The target is the bacterial CRISPR-associated endoribonuclease Cas2.

Target sequence: MWMLVMFDLPVLEKAERKAASAFRNTLLDLGFEMSQFSVYLRFCTSQAQLDTLCKSVEQCLPEGGKVHVLQFTDKQYERTITYQGKSRQPSKKAPDQFDLF

Starting minibinder sequence: HLSLREQQNIADKIMDEAIDKANELLKKGGNIEETARKAFNVLGNAIVKVKRLTGNAYMAKKIAEYLIRKYGRYYPQFHGMAKKILEKALKQ

Computed backbone of the complex, before any changes:
């Protein structure tokens, strides 16, 4: 299973920038990786792990802005189509316990 | 050679300083076009620096798009100027 966190946070005030930075650092500490700017992705081994991580993300939400937390199956992740410019990139594969890079 | 965290920290530091300076200019100058242009040039120069120091052009692009949207919302009269300046910075 996969968890995706994407957001649009206020950053015009200094306190807002600090909160946004803290939120992003918390996502990295929770094991998310940046897929794109303001888009963070994490593999979850189970629905139980995803639910726990979702609660952790909820507890560190910044005061303002908008945050989406999406969840999808490994099949849905593997169907992801990626372009770099106009070039389509190779399809991604979900990790398993023996499929390490 | 830089991790995603290191790239993020570099971008955060650069943009924190640039946004503070741009906001000071906009706050002091009100709605004066010359002052707004200076503020958006400060942001554009920061985008160039982020791209150069992180090696991450995609990150720099997403930061620029974000700033265009946010400053366009708070300063609608300068949305076109912000877009022009920040998109030009991405090409450098």
């Amino acid at each position: 299973m996969w968890m995706l966190v994407m957001f649009d946070l206020p950053v015009l005030e200094k306190a807002e920038r600090k909160a946004a930075s803290a939120f992003r650092n918390t996502l990295l500490d929770l094991g998310f990786e940046m897929s794109q700017f303001s888009v963070y992705l994490r593999f979850c081994t189970s629905q139980a792990q995803l639910d726990t991580l979702c609660k952790s993300v909820e507890q560190c939400l910044p005061e303002g802005g908008k945050v989406h937390v999406l969840q999808f199956t490994d099949k849905q992740y593997e169907r992801t189509i990626t372009y770099q410019g106009k070039s389509r990139q190779p399809s991604k594969k979900a990790p398993d316990q023996f499929d390490l890079f | 050679h830089l991790s995603l965290r290191e790239q993020q920290n570099i971008a955060d530091k650069i943009m924190d300083e640039a946004i503070d300076k741009a906001n000071e200019l906009l706050k002091k100058g009100g709605n004066i076009e010359e002052t707004a242009r200076k503020a958006f040039n400060v942001l554009g120069n920061a985008i160039v620096k982020v791209k150069r120091l992180t090696g991450n052009a995609y990150m720099a692009k997403k930061i620029a798009e974000y700033l265009i949207r946010k400053y366009g919302r708070y300063y609608p009269q300068f949305h076109g100027m912000a877009k022009k300046i920040l998109e030009k910075a991405l090409k450098q």

Nothing here was measured: every structure and every effect on binding is a computed prediction.

## Candidate 1

Q: Binder Q8 touches target R24 and hydrogen-bonds to target Y40, while binder I19 rests against target R17. Is Q8Y with I19A a good or bad idea for binding?

A: Neither, really. Predicted binding holds steady. Y8 shifts to target M34, A19 still reaches R17, and binder K27 gains a salt bridge to target E13, so gains may offset losses. The starting design remains the parent, the best so far, from which each candidate is made.

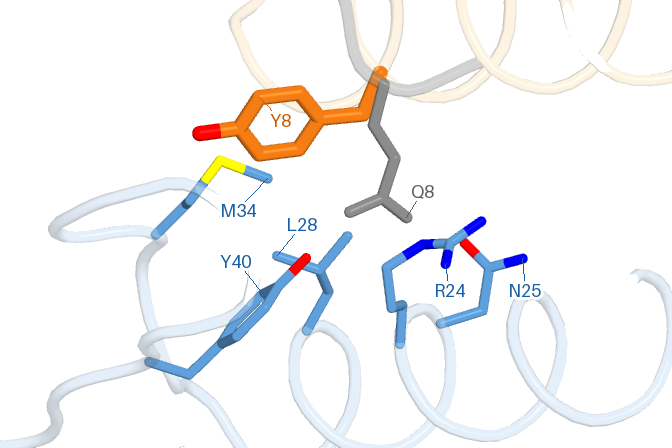
Q8Y near target R24, M34 and Y40, with the old side chain gray, the new one orange and target residues blue. Here and below, any dashes link polar atoms that lie close in one sampled model; some don't hold up in repeat predictions, and the text doesn't count them.

## Candidate 2

Q: Binder D16 and D20 each form salt bridges with target K14 and R17. Predict the effect of D16T with D20A on complex formation.

A: It is predicted to be strongly disfavoured, and the parent stays. The binder has no reliable placement, probably because this basic patch loses its acidic partners, though the two substitutions cannot be separated here.

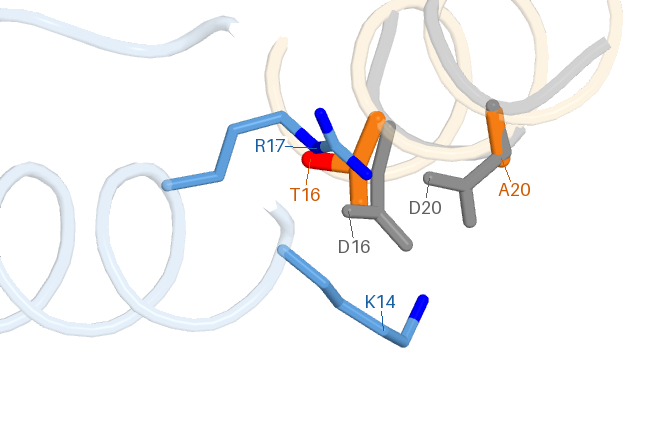
D16T and D20A overlaid on the parent's pose, beside target K14 and R17.

## Candidate 3

Q: Binder D12 hydrogen-bonds to target S21 and pairs with target R24. Binder Y66 contacts target V11, F37 and the L9 backbone. Suppose D12G and Y66R were introduced. What would happen to binding?

A: It would be expected to weaken greatly, so the parent is kept. The pose becomes uncertain. Glycine removes a carboxylate and may loosen the helix, while arginine brings charge to a largely nonpolar spot; either could be responsible.

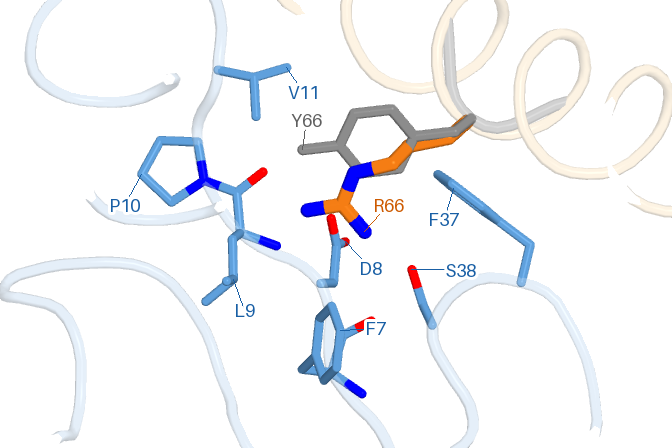
Y66R overlaid on the parent's pose, near target L9, V11 and F37.

## Candidate 4

Q: D12L alone replaces the binder's partner for target S21 and R24. Good idea or bad?

A: Bad idea; predicted binding drops and the parent stands. No dependable pose emerges. Leucine's side chain offers neither a hydrogen bond nor a charge, which suggests that this site prefers an acid.

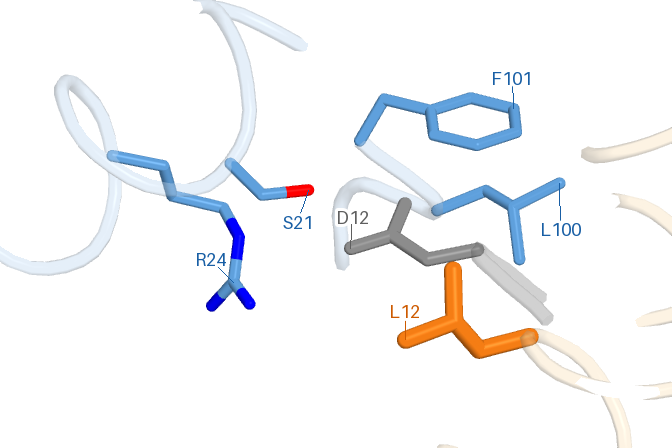
Binder D12L beside target S21 and R24.

## Candidate 5

Q: Binder K70 forms a salt bridge with target D8. Predict the outcome of K70Q.

A: Complex formation is predicted to be favoured, and this becomes the parent. Q70 gives up the bridge and lies against target L12, while binder Q8 loses its hydrogen bond to target Y40. A neutral amide may suit this partly nonpolar loop better than lysine, though the contacts alone do not explain the gain.

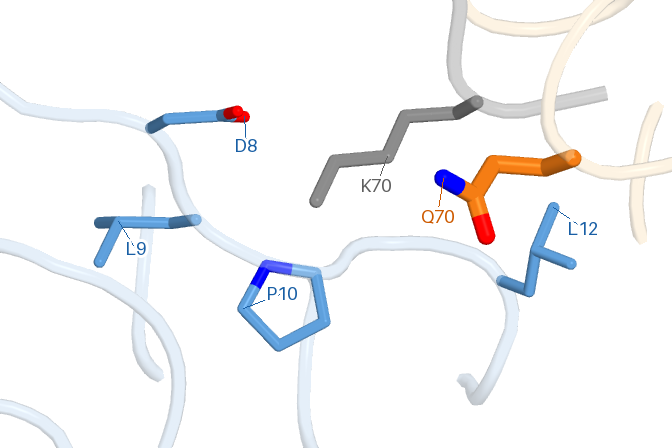
K70Q among target D8, L9, P10 and L12.

## Candidate 6

Q: Binder D20 pairs with target K14 and R17. Suppose D20Q were introduced. What would happen to binding?

A: It is predicted to weaken, leaving candidate 5 as the parent. Q20 only grazes those residues. Glutamine is polar but uncharged, so the missing negative charge is the likely cause.

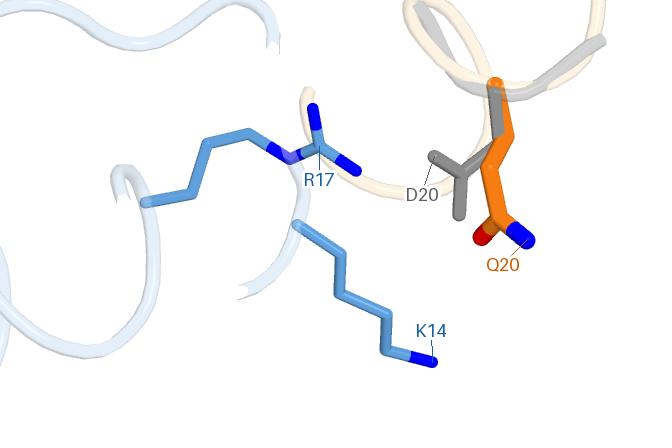
D20Q beside target K14 and R17.

## Candidate 7

Q: Binder R69 makes only glancing contact with target D8. Is R69W a good or bad idea?

A: Neither; computed binding is about the same, and the parent is unchanged. W69 finds no lasting partner, although binder Q70 gains a hydrogen bond to the target V11 backbone. Position 69 seems to contribute little in this parent.

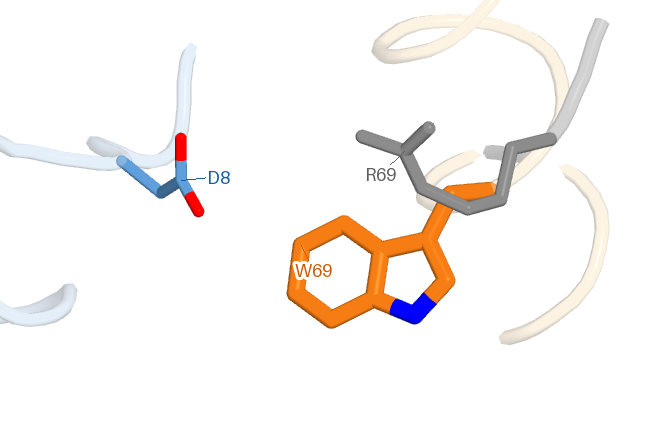
R69W near target D8.

## Candidate 8

Q: Binder D20 bridges to target K14 and R17, and binder R69 brushes target D8. Predict the outcome of D20Y with R69T.

A: The complex is predicted to be disfavoured, so neither is kept. Y20 scarcely reaches R17, and T69 has no stable contact. Given candidates 6 and 7, the lost acid at position 20 is the likelier cause.

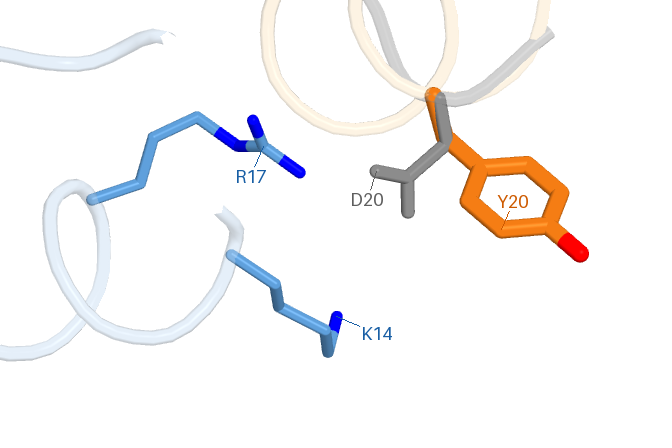
D20Y beside target K14 and R17.

## Candidate 9

Q: In the parent, binder R5 leans on target L28 and binder M59 on target F37. What would happen to binding with R5E and M59L?

A: It would be expected to improve, and both enter the new parent. E5 and L59 keep the same partners, while binder L4 adds contact with target Q36. Leucine may fit the aromatic ring more snugly, or the charge reversal may help seat the first helix; neither substitution is tested alone.

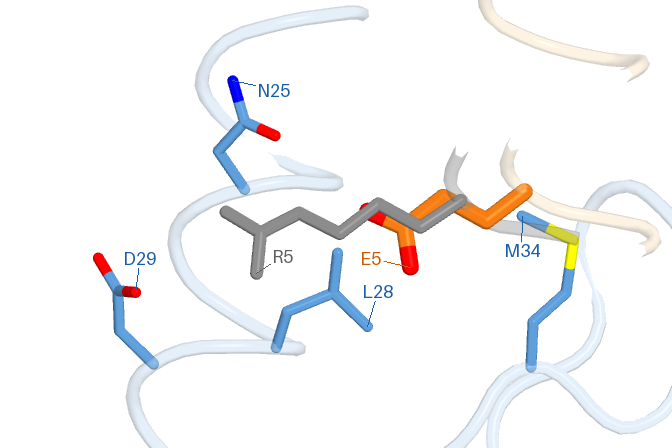
R5E near target L28, D29 and M34.

## Candidate 10

Q: Binder D12 pairs with target R24, and binder I19 nestles against target L12 and R17. D12E with I19D: good idea or bad?

A: Bad idea; predicted binding drops sharply, and candidate 9 remains the parent. E12 keeps its salt bridge and D19 forms one with R17, but no longer touches target L12. The binder also loses its links from D16 to target K14, D20 to target R17, and N23 to the target L12 backbone. Another acid may compete for R17 while removing useful nonpolar contact.

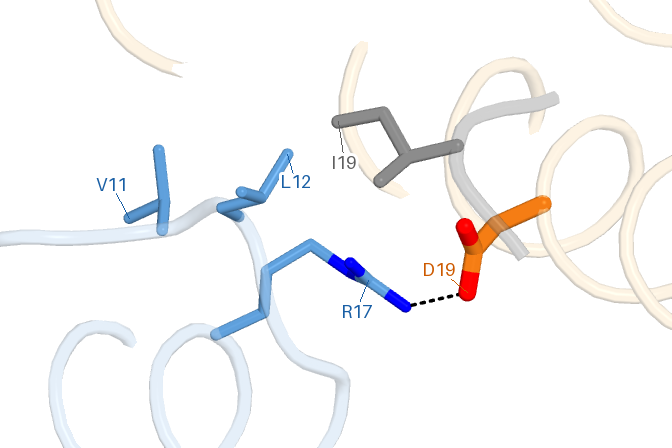
I19D among target V11, L12 and R17.

## Candidate 11

Q: Binder D20 still pairs with target K14 and R17. Predict the effect of D20Q in the present parent.

A: Complex formation is again predicted to be disfavoured, and D20 stays. Q20 hardly meets either partner, strengthening the inference that charge matters here.

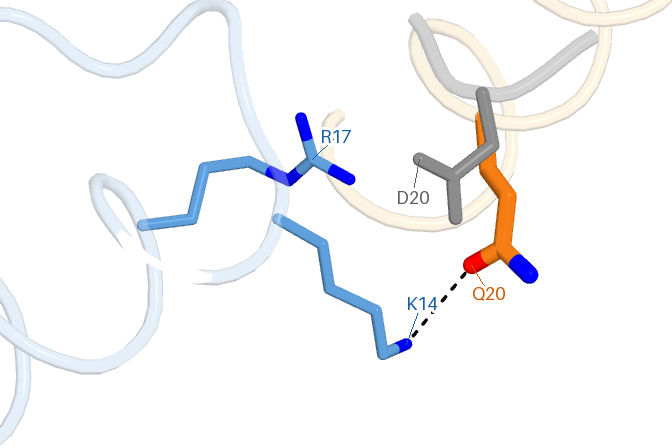
D20Q with target K14 and R17.

## Candidate 12

Q: Binder Y66 touches target V11 and hydrogen-bonds to its backbone, while binder Y74 rests on target L12. Suppose Y66I and Y74K were introduced. How would binding respond?

A: It is predicted to improve, making this the parent. I66 only skims V11, but K74 keeps the L12 contact and adds a salt bridge to target E13. Binder Q70 gains target P10 and a hydrogen bond to the L9 backbone, and binder K62 meets target F37. The new charge pair may help, as may reduced bulk at position 66; their shares are unknown.

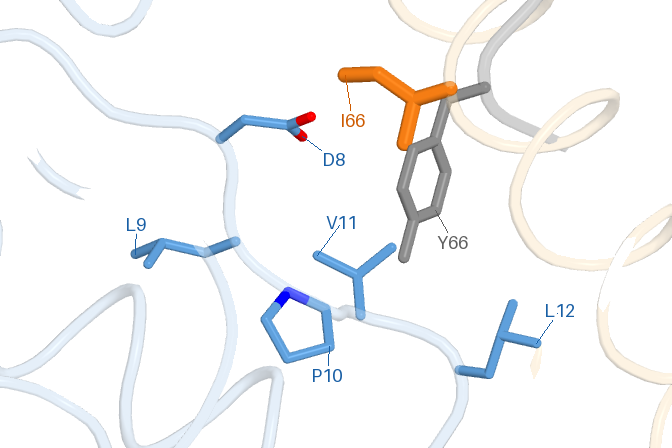
Y66I beside target residues D8 through L12.

## Candidate 13

Q: Binder D12 forms a salt bridge with target R24. Is D12E alone a good or bad idea?

A: Neither, really. Modelled binding holds steady, and candidate 12 remains the parent. E12 retains the bridge and adds a hydrogen bond to target S21. Either acid appears to serve, which points to I19D as the trouble in candidate 10, although the parents differ.

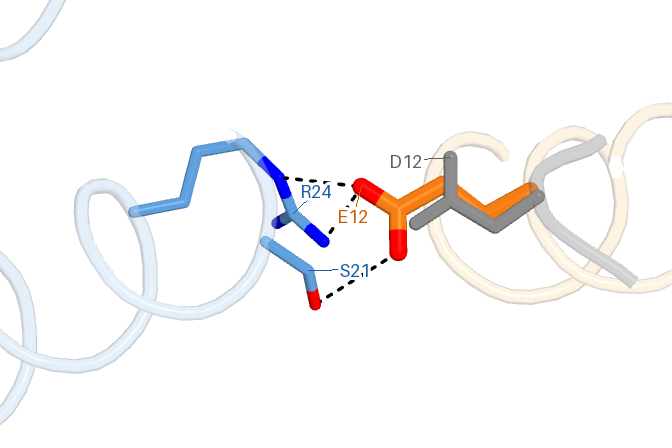
D12E beside target S21 and R24.

## Candidate 14

Q: Binder I66 lightly touches target V11, and binder Y71 lies against target L12. Predict the outcome of I66L with Y71K.

A: The complex is predicted to be less favoured, so the parent stands. L66 makes fuller contact with V11, and K71 still meets L12, so the contacts do not explain the decline. Losing the aromatic ring at position 71 is one possibility.

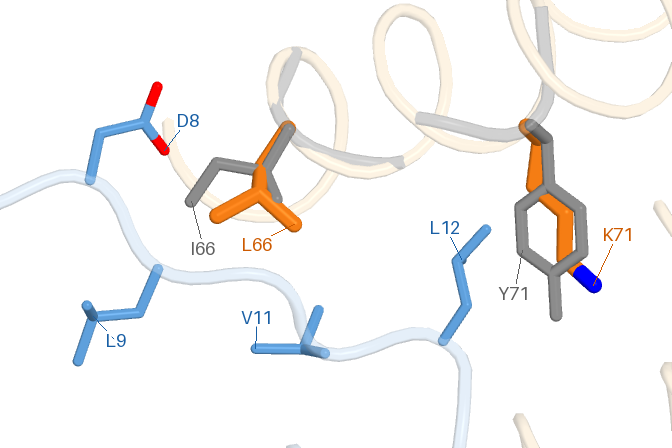
I66L and Y71K near target V11 and L12.

## Candidate 15

Q: Binder L59 sits against target F37, and binder I66 grazes target V11. What would L59M with I66M do to binding?

A: Little change is expected, and neither is carried forward. M59 only brushes target M34 and F37, while M66 settles onto V11. Contact with F37 also passes from binder L4 and Q7 to binder Q8 and I63. These shifts may roughly cancel.

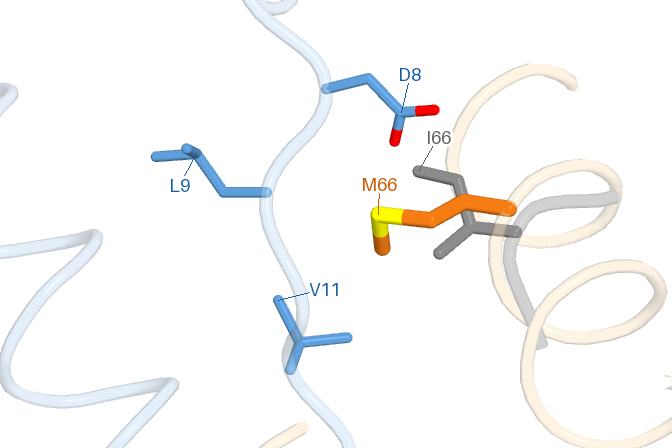
I66M near target D8, L9 and V11.

## Candidate 16

Q: Binder G29, in a loop, and G44, in the second helix, have no persistent target contact. G29Y with G44A: good idea or bad?

A: Neither; predicted binding stays about level, and the parent is retained. The new side chains do not engage the target either, presumably because they lie outside the interface.

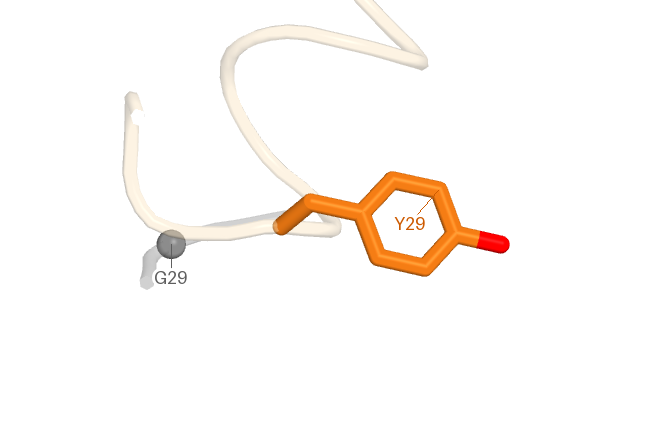
G29Y with the parent overlaid on the new pose and no target residue near enough to draw.

## Candidate 17

Q: Binder Q7 touches target F37, and binder D20 pairs with target K14 and R17. Predict the effect of Q7I with D20E.

A: Complex formation is predicted to be essentially unaffected, so the parent stays. I7 keeps the F37 contact, joined by binder N56. E20 touches both basic residues and bridges to R17. Retaining the charge probably explains why glutamate is tolerated where glutamine is not.

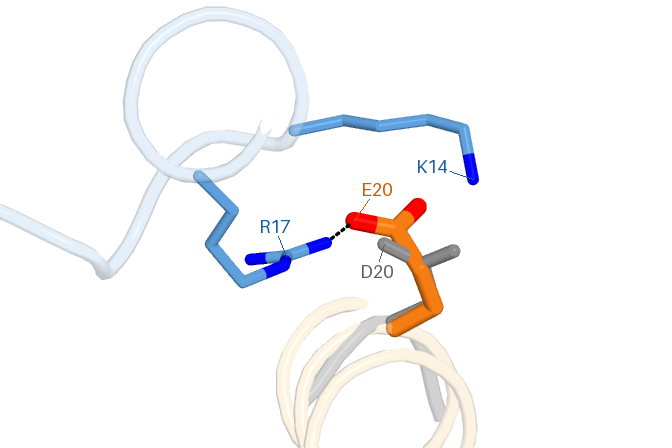
D20E beside target K14 and R17.

## Candidate 18

Q: Binder L4 contacts target M34 and F37, and in this parent binder R69 forms a salt bridge with target D8. Suppose L4I and R69W were introduced. What would happen to binding?

A: It would be expected to weaken, and neither is kept. I4 retains its partners and adds target Q36, but W69 loses hold of the target. Unlike in candidate 7, R69W now removes a salt bridge, which may explain the decline; the branched isoleucine could also contribute.

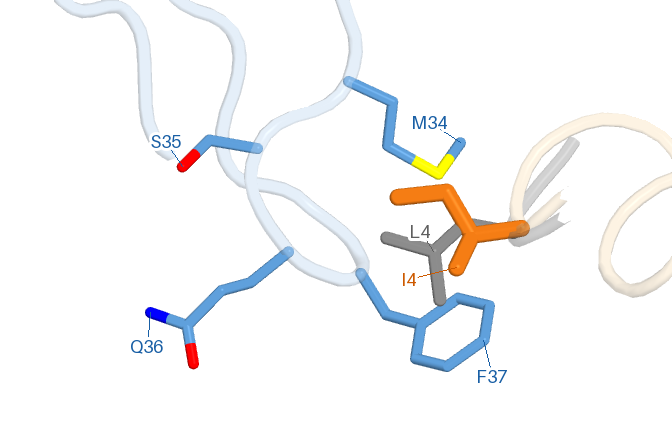
L4I beside target M34, S35, Q36 and F37.

## What the predictions favour

The best design overall is candidate 12, which carries R5E, M59L, Y66I, K70Q and Y74K and is predicted to bind far better than the start.

Final sequence: HLSLEEQQNIADKIMDEAIDKANELLKKGGNIEETARKAFNVLGNAIVKVKRLTGNAYLAKKIAEILIRQYGRKYPQFHGMAKKILEKALKQ

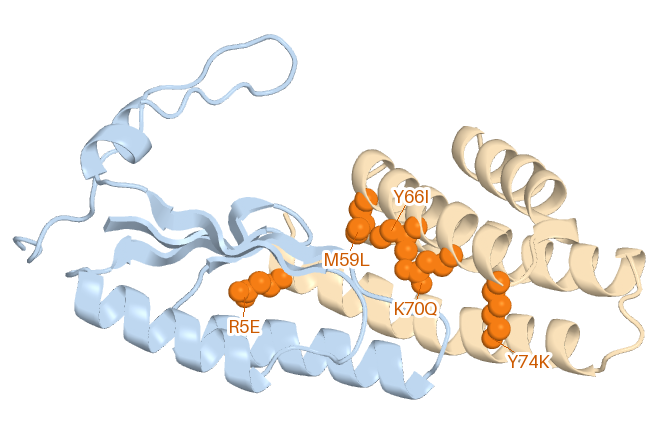
The final complex, with the target pale blue, the binder pale orange and side chains that differ from the start as orange spheres.

On the binder's first helix, the predictions favour acids at position 12, facing target R24, and at 16 and 20, facing target K14 and R17. Glutamate appears tolerable at 12 and 20; position 16 is never tested alone. Nearby, nonpolar I19 and hydrogen-bonding N23 of the binder hold target L12. Binder leucines at 4 and 59 cover the nonpolar patch at target M34 and F37.

On the third helix, they favour glutamine over lysine at 70, against the backbone of the target's L9 to L12 loop. Evidence from paired substitutions also supports keeping binder Y71, and combining I66 with a K74 that reaches target E13.

They argue against removing the acids at binder 12 or 20 and, less certainly, against adding one at 19 or replacing R69 once it pairs with target D8. An extra contact alone does not ensure better predicted binding, especially when neighbouring ones are lost.